# Side-chain recognition between a minibinder and a four-helix bundle

The target was a four-helix bundle protein from Mucilaginibacter, or possibly one domain of it.

Target sequence: MAARTKRFFSELDKRELLNDLKLCRDACIRTLAKAPIQGNVYKGAHRLINEVDTMAECLTGDRKHLHQKQHST

Starting minibinder, 93 residues: SAKEFPEYFPYLLGVLRLKKDGAISSKQFLEIMRAHGKEYRRLMAEPGIEPLVDPKIIEIAEKAINGVSKLKSDDEMKSFADGILKEAEEHNQ

Computed backbone of the complex, before any changes:
């Protein structure tokens, strides 16, 4: 008889991933203010912001979960 | 150059979409739009560029860049961004 370890993605795992995604997202937003607008880094930052929000939707059901609050900027 | 403006404009619209959707804060929006304004002025300073760009696109870009200084609230900025995006969409049809 073979025992299998079931893969598990805990609430702590989700929280840790969301924290890291927020850091990445914030860096991408800063990049939009600095990088040459027609360069690949600028274009990539736009795409990453959207992909991070897609992942936030997967994890929480809410694409807006990581969106910046106005008083915190 | 005139070839740089077609790539500039979609990314200006991209920033407006981020704000319309609430994806960035008001402070972030204004900071990024300032950078876009500087790039716009650099591009349009080249001799002969304006006749080579669709005048409606120039009108829309200038509205976006010049209009942000009057905005004070988050709701004003979202509504402003939405309005510019709708105008750009109507032109594309």

The site combined helical surface, including target Ile29, Leu32, Ala33 and Tyr42, with loops bearing Ile37, Gln38, His67 and Gln68. The binder faced it mainly with its first two helices and the loop between them. All structures and binding outcomes here were computed, and none was measured. Each variant was built on and compared with the baseline, the best design up to that point. Mutated positions always belong to the binder.

## 1. Ala23 and Ile32

The first variant had isoleucine in place of Ala23 and tyrosine in place of Ile32. Ala23, in the loop, hydrogen-bonded through its backbone to target Arg25 and touched His67, while Ile32, on helix 2, lay against target Leu32 and Ala33. The variant was predicted to bind worse, and no reliable complex emerged. Either larger side chain may have crowded the interface.

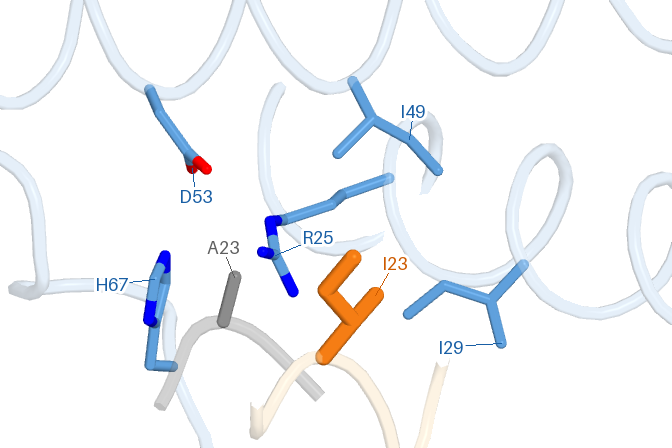
Isoleucine in place of Ala23 near target Arg25, Ile29, Ile49, Asp53 and His67, with the old side chain gray, the new one orange and target residues blue. In every panel, a dashed line is a polar contact in that particular model; only those that persist from model to model count as bonds in the text.

## 2. Ile24 and Ala35

Serine stood in place of Ile24, which rested on target Ile29, and isoleucine in place of Ala35, which grazed target Ala33 and Ile37. The calculation disfavored the pair and left its placement uncertain. Losing a hydrophobic contact at position 24 was a plausible cause, as was added bulk at 35.

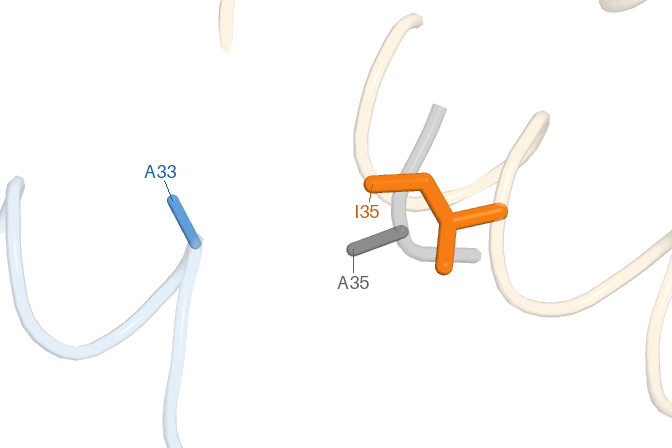
Isoleucine in place of Ala35 beside target Ala33, with the variant laid onto the earlier design's pose.

## 3. Ala23 and Gln28

This variant carried valine in place of Ala23, the neighbor of target Arg25 and His67, and lysine in place of Gln28, which touched target Ile29. It ranked worse, with no dependable binding geometry. Branching at position 23 or charge beside a nonpolar residue could have been responsible.

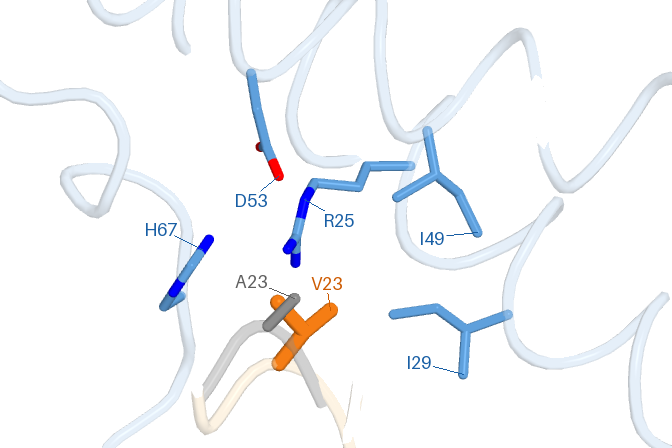
Valine in place of Ala23 among target Arg25, Ile29, Ile49, Asp53 and His67.

## 4. Pro51

Serine was put in place of Pro51, a loop residue without steady target contact. Predicted binding was essentially unchanged, and the baseline stayed. Serine also stood clear of the target, which probably explained the indifference.

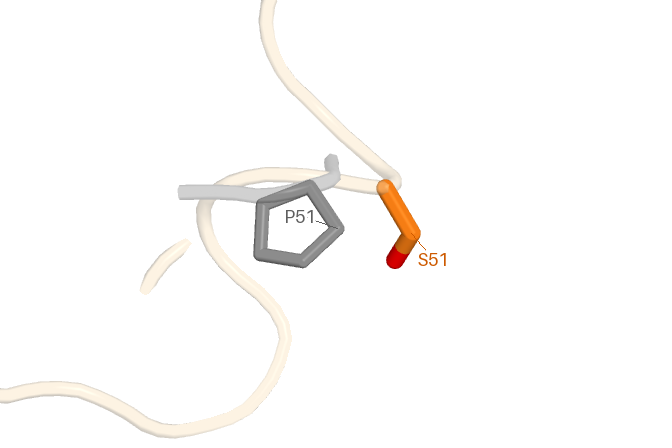
Serine in place of Pro51, with no target residue close enough to draw.

## 5. Asp74

On helix 4, glutamate went in place of Asp74, which touched target Gln70. The variant ranked about level and was not adopted. Glutamate made no lasting contact, suggesting that this peripheral interaction contributed little.

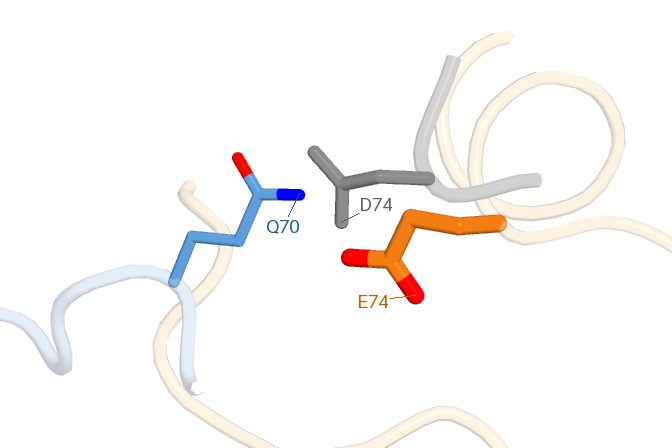
Glutamate in place of Asp74 near target Gln70.

## 6. Ser25

Leucine was tried in place of Ser25, a loop residue lying against target Gln68. This single mutation underperformed in silico, and the binder could not be placed with confidence. A bulky nonpolar group probably fitted poorly against this polar stretch of the target.

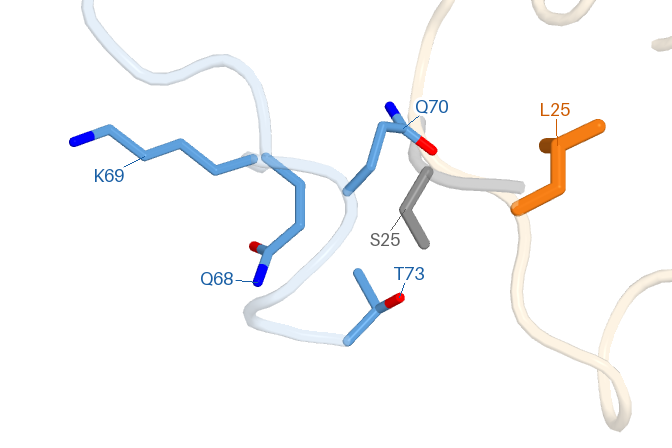
Leucine in place of Ser25 near target Gln68, Lys69, Gln70 and Thr73, with the variant laid onto the earlier design's pose.

## 7. Leu43

The next variant had phenylalanine in place of Leu43, which only brushed target Gln38. It ranked much like the baseline, which was retained. The ring found no steady partner, so its extra surface apparently went unused.

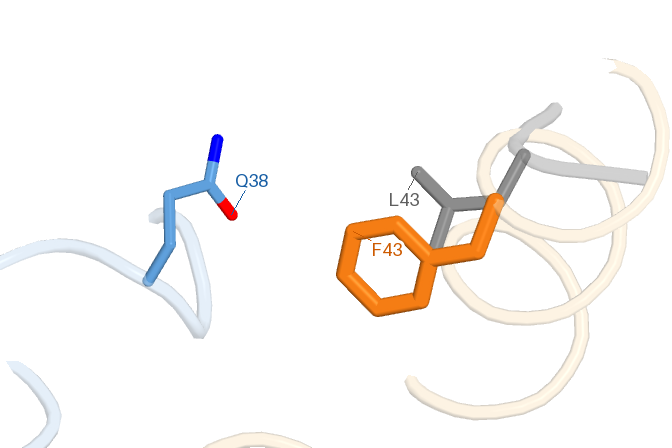
Phenylalanine in place of Leu43 near target Gln38.

## 8. Gln28 and Ile32

Glutamate in place of Gln28 was combined with lysine in place of Ile32. The original residues covered target Ile29, Leu32 and Ala33. Predicted binding was reduced, and no trustworthy pose was found. Charged groups are costly to strip of water, and this nonpolar patch probably offered little in return.

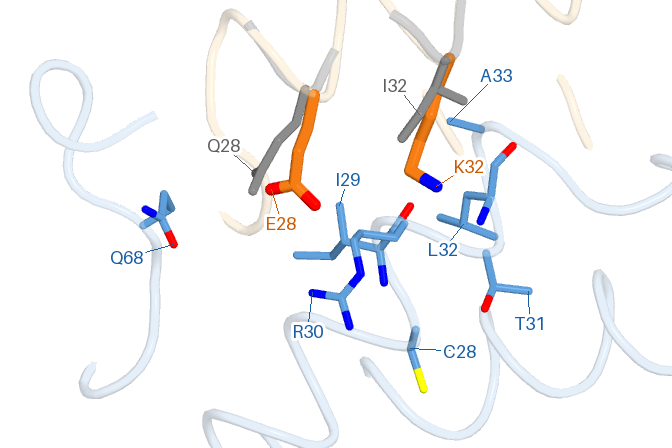
Glutamate in place of Gln28 and lysine in place of Ile32 near target Ile29, Leu32 and Ala33, with the variant laid onto the earlier design's pose.

## 9. Tyr11 and His36

Here glutamate stood in place of Tyr11 and phenylalanine in place of His36. Tyr11, on helix 1, met target Tyr42, Lys43 and His46, while His36, on helix 2, touched target Ile37 and hydrogen-bonded to Tyr42. The variant was predicted to bind far better and became the baseline.

Both new residues lay against target Ile37 and Tyr42, and binder Glu4 gained a backbone hydrogen bond to target Gln38. Phenylalanine may have suited that hydrophobic pair well enough to outweigh the lost histidine hydrogen bond, but neither mutation was tested alone.

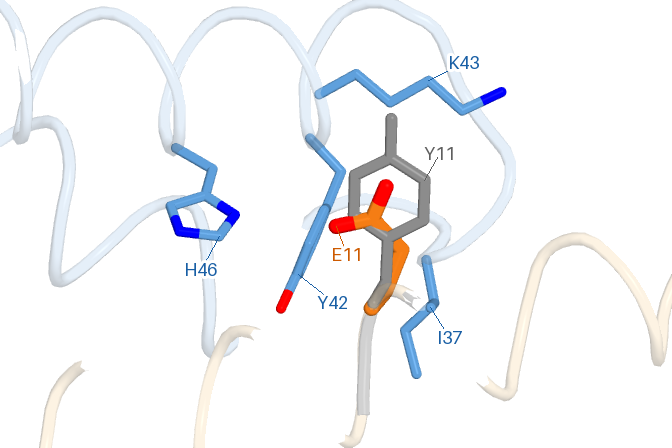
Glutamate in place of Tyr11 near target Ile37, Tyr42, Lys43 and His46.

## 10. Gln28 and Asp74

Isoleucine went in place of Gln28, against target Ile29, and phenylalanine in place of Asp74, now only skimming target Gln70. The variant ranked far worse. The new residues touched those same partners, and binder Ile32 reached target Tyr42. However, binder Glu4 and Glu7 lost their contacts with target Gln38, and Glu11 lost target Ile37. The binder may have shifted at the expense of helix 1.

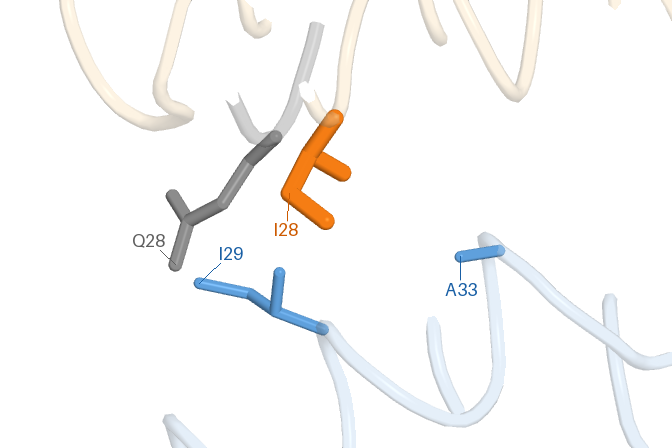
Isoleucine in place of Gln28 beside target Ile29 and Ala33.

## 11. Pro10 and Leu52

This variant had lysine in place of Pro10 and glutamate in place of Leu52, neither of which steadily touched the target. The calculation favored it, and both mutations were carried forward. The contacts did not explain the gain: neither new residue engaged the target, and the Glu4 hydrogen bond disappeared. Removing proline from helix 1 might have steadied the binder itself.

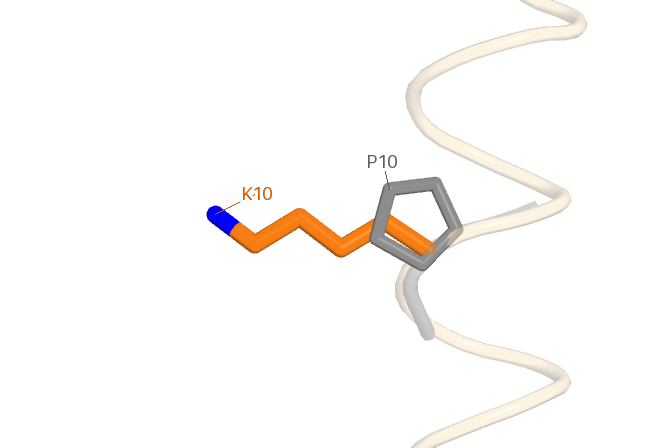
Lysine in place of Pro10, with no target residue within drawing range.

## 12. Glu39

Lysine was put in place of Glu39, which lay against target Ile37 and hydrogen-bonded to Gln38. The variant was predicted to bind worse. Lysine hardly reached either partner, and although the Glu4 bond returned, binder Tyr8 and Ala35 lost touch with target Ile37 and Ala33, respectively. Lysine's amine cannot accept a hydrogen bond as glutamate does, which likely loosened this end of the interface.

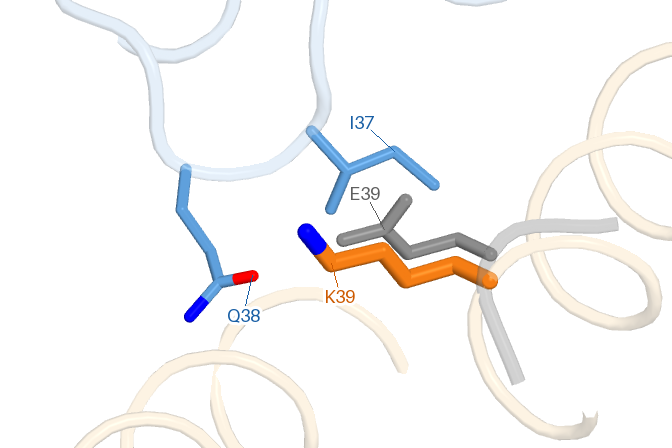
Lysine in place of Glu39 near target Ile37 and Gln38.

## 13. Ser26

Aspartate stood in place of Ser26, which grazed target Gln70. The ranking was about the same, so the mutation was not kept. Aspartate made no steady contact, and binder Ser25 and Ala35 slipped away from target Gln68 and Ala33. Those contacts therefore seemed individually dispensable.

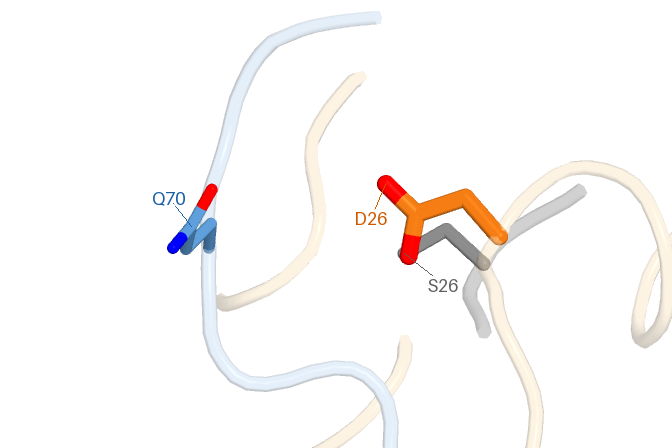
Aspartate in place of Ser26 near target Gln70.

## 14. Ser26 and Ile32

Histidine in place of Ser26, at the fringe by target Gln70, accompanied glutamate in place of Ile32, over target Leu32 and Ala33. Predicted binding fell sharply, and the model gave no credible arrangement. A carboxylate on the hydrophobic patch was the likelier cause, although histidine could not be excluded.

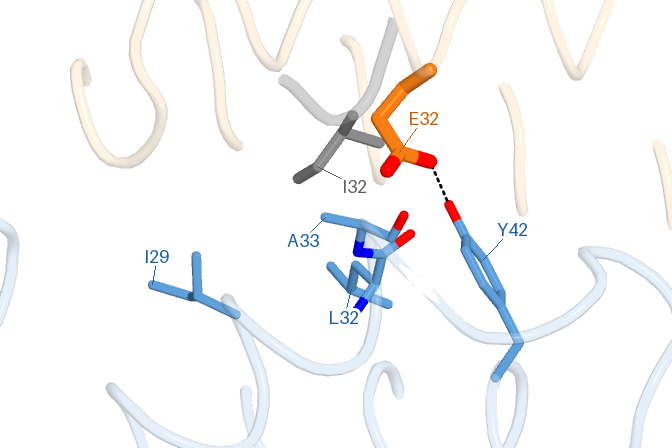
Glutamate in place of Ile32 near target Ile29, Leu32, Ala33 and Tyr42.

## 15. Glu11

Arginine went in place of Glu11, which touched target Ile37 and Tyr42. This variant outperformed the baseline in silico and replaced it.

Arg11 hydrogen-bonded to the backbone of target Ile37, Gln38 and Gly39, and lay against Ile37, Gln38, Tyr42 and Lys43. Its guanidinium group can donate to several carbonyls at once, which neither glutamate nor tyrosine can do. That grip apparently outweighed the loss of a salt bridge between binder Glu7 and target Lys43.

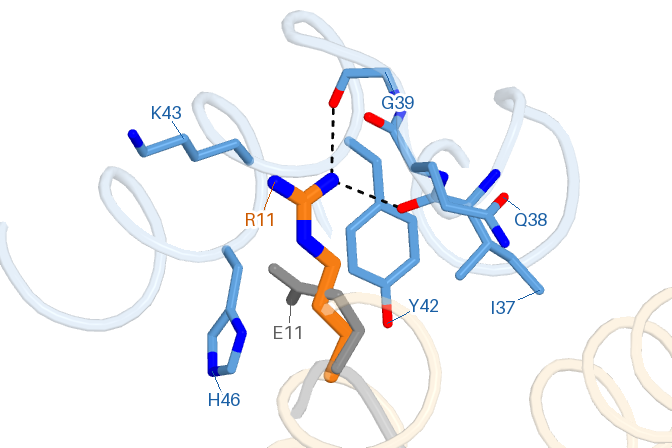
Arginine in place of Glu11 among target Ile37, Gln38, Gly39, Tyr42, Lys43 and His46.

## 16. Lys19 and Ala23

Leucine in place of Lys19, which had no steady target contact, was paired with phenylalanine in place of Ala23, beside target Arg25 and His67. The calculation strongly disfavored the result. Leu19 remained unengaged, while Phe23 kept the backbone bond to target Arg25 but traded His67 for Asn50 and Arg63. Binder Glu4 and Tyr8 even gained backbone bonds to target Gln38. The ring may have been ill suited to its polar surroundings, but the contacts alone did not account for the decline.

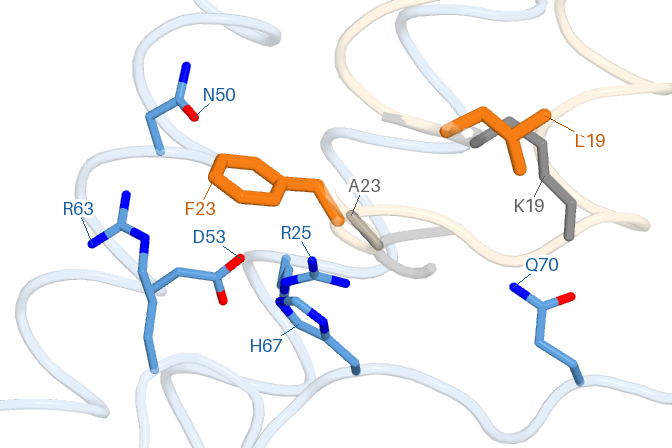
Leucine in place of Lys19 and phenylalanine in place of Ala23, with target Arg25, Asn50, Asp53, Arg63, His67 and Gln70.

## 17. Ile24

Glutamate was tried in place of Ile24, the loop residue resting on target Ile29. The variant ranked far worse and yielded no convincing complex. As with serine earlier, a polar side chain had replaced a hydrophobic one. This time the mutation stood alone, suggesting that the pairing of the two isoleucines mattered greatly.

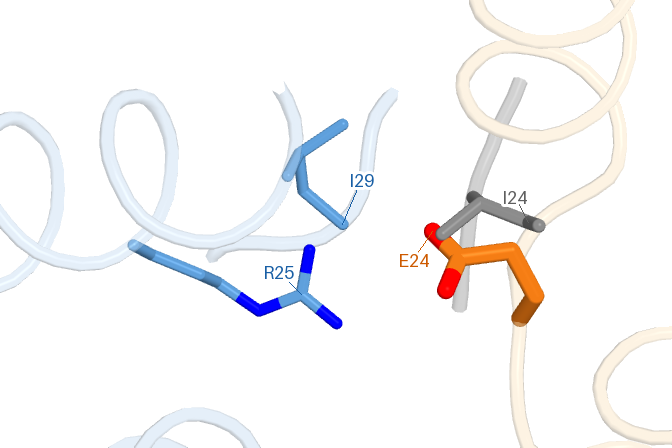
Glutamate in place of Ile24 near target Arg25 and Ile29.

## The final design and what the target favored

The best design was variant 15, which differed from the start by Lys10, Arg11, Phe36 and Glu52. It was predicted to bind far better than the starting design, with a confidently modelled interface.

Final sequence: SAKEFPEYFKRLLGVLRLKKDGAISSKQFLEIMRAFGKEYRRLMAEPGIEPEVDPKIIEIAEKAINGVSKLKSDDEMKSFADGILKEAEEHNQ

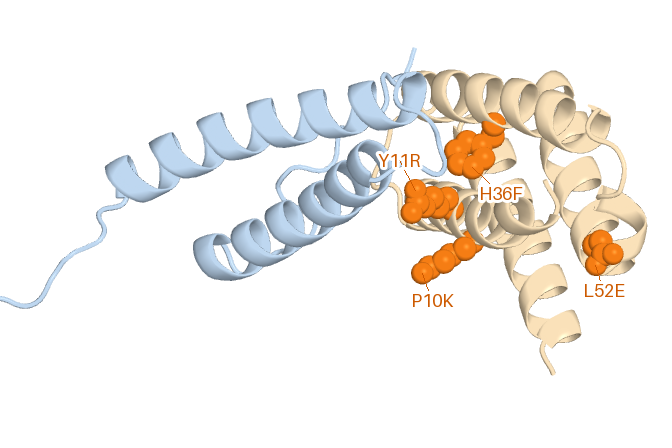
The whole final complex, with the target pale blue, the binder pale orange and the side chains that differ from the start as orange spheres.

The predictions favored hydrophobic cover for the target's nonpolar surface: binder Ile24 on Ile29, binder Ile32 on Leu32 and Ala33, and binder Phe36 on Ile37 and Tyr42, though Phe36 was never assessed alone. At the target loop from Ile37 to Gly39, they favored arginine at binder position 11 to bond with the backbone, and glutamate at 39 to bond with Gln38.

The calculations also pointed to keeping small residues at binder positions 23 and 25, and glutamine at 28. They argued against polar residues at 24, charge or an aromatic ring at 32, and lysine at 39. The evidence at 23, 28 and 32 came only from paired mutations and was therefore less certain. Single mutations at the outlying positions 26, 43, 51 and 74 left predicted binding about the same.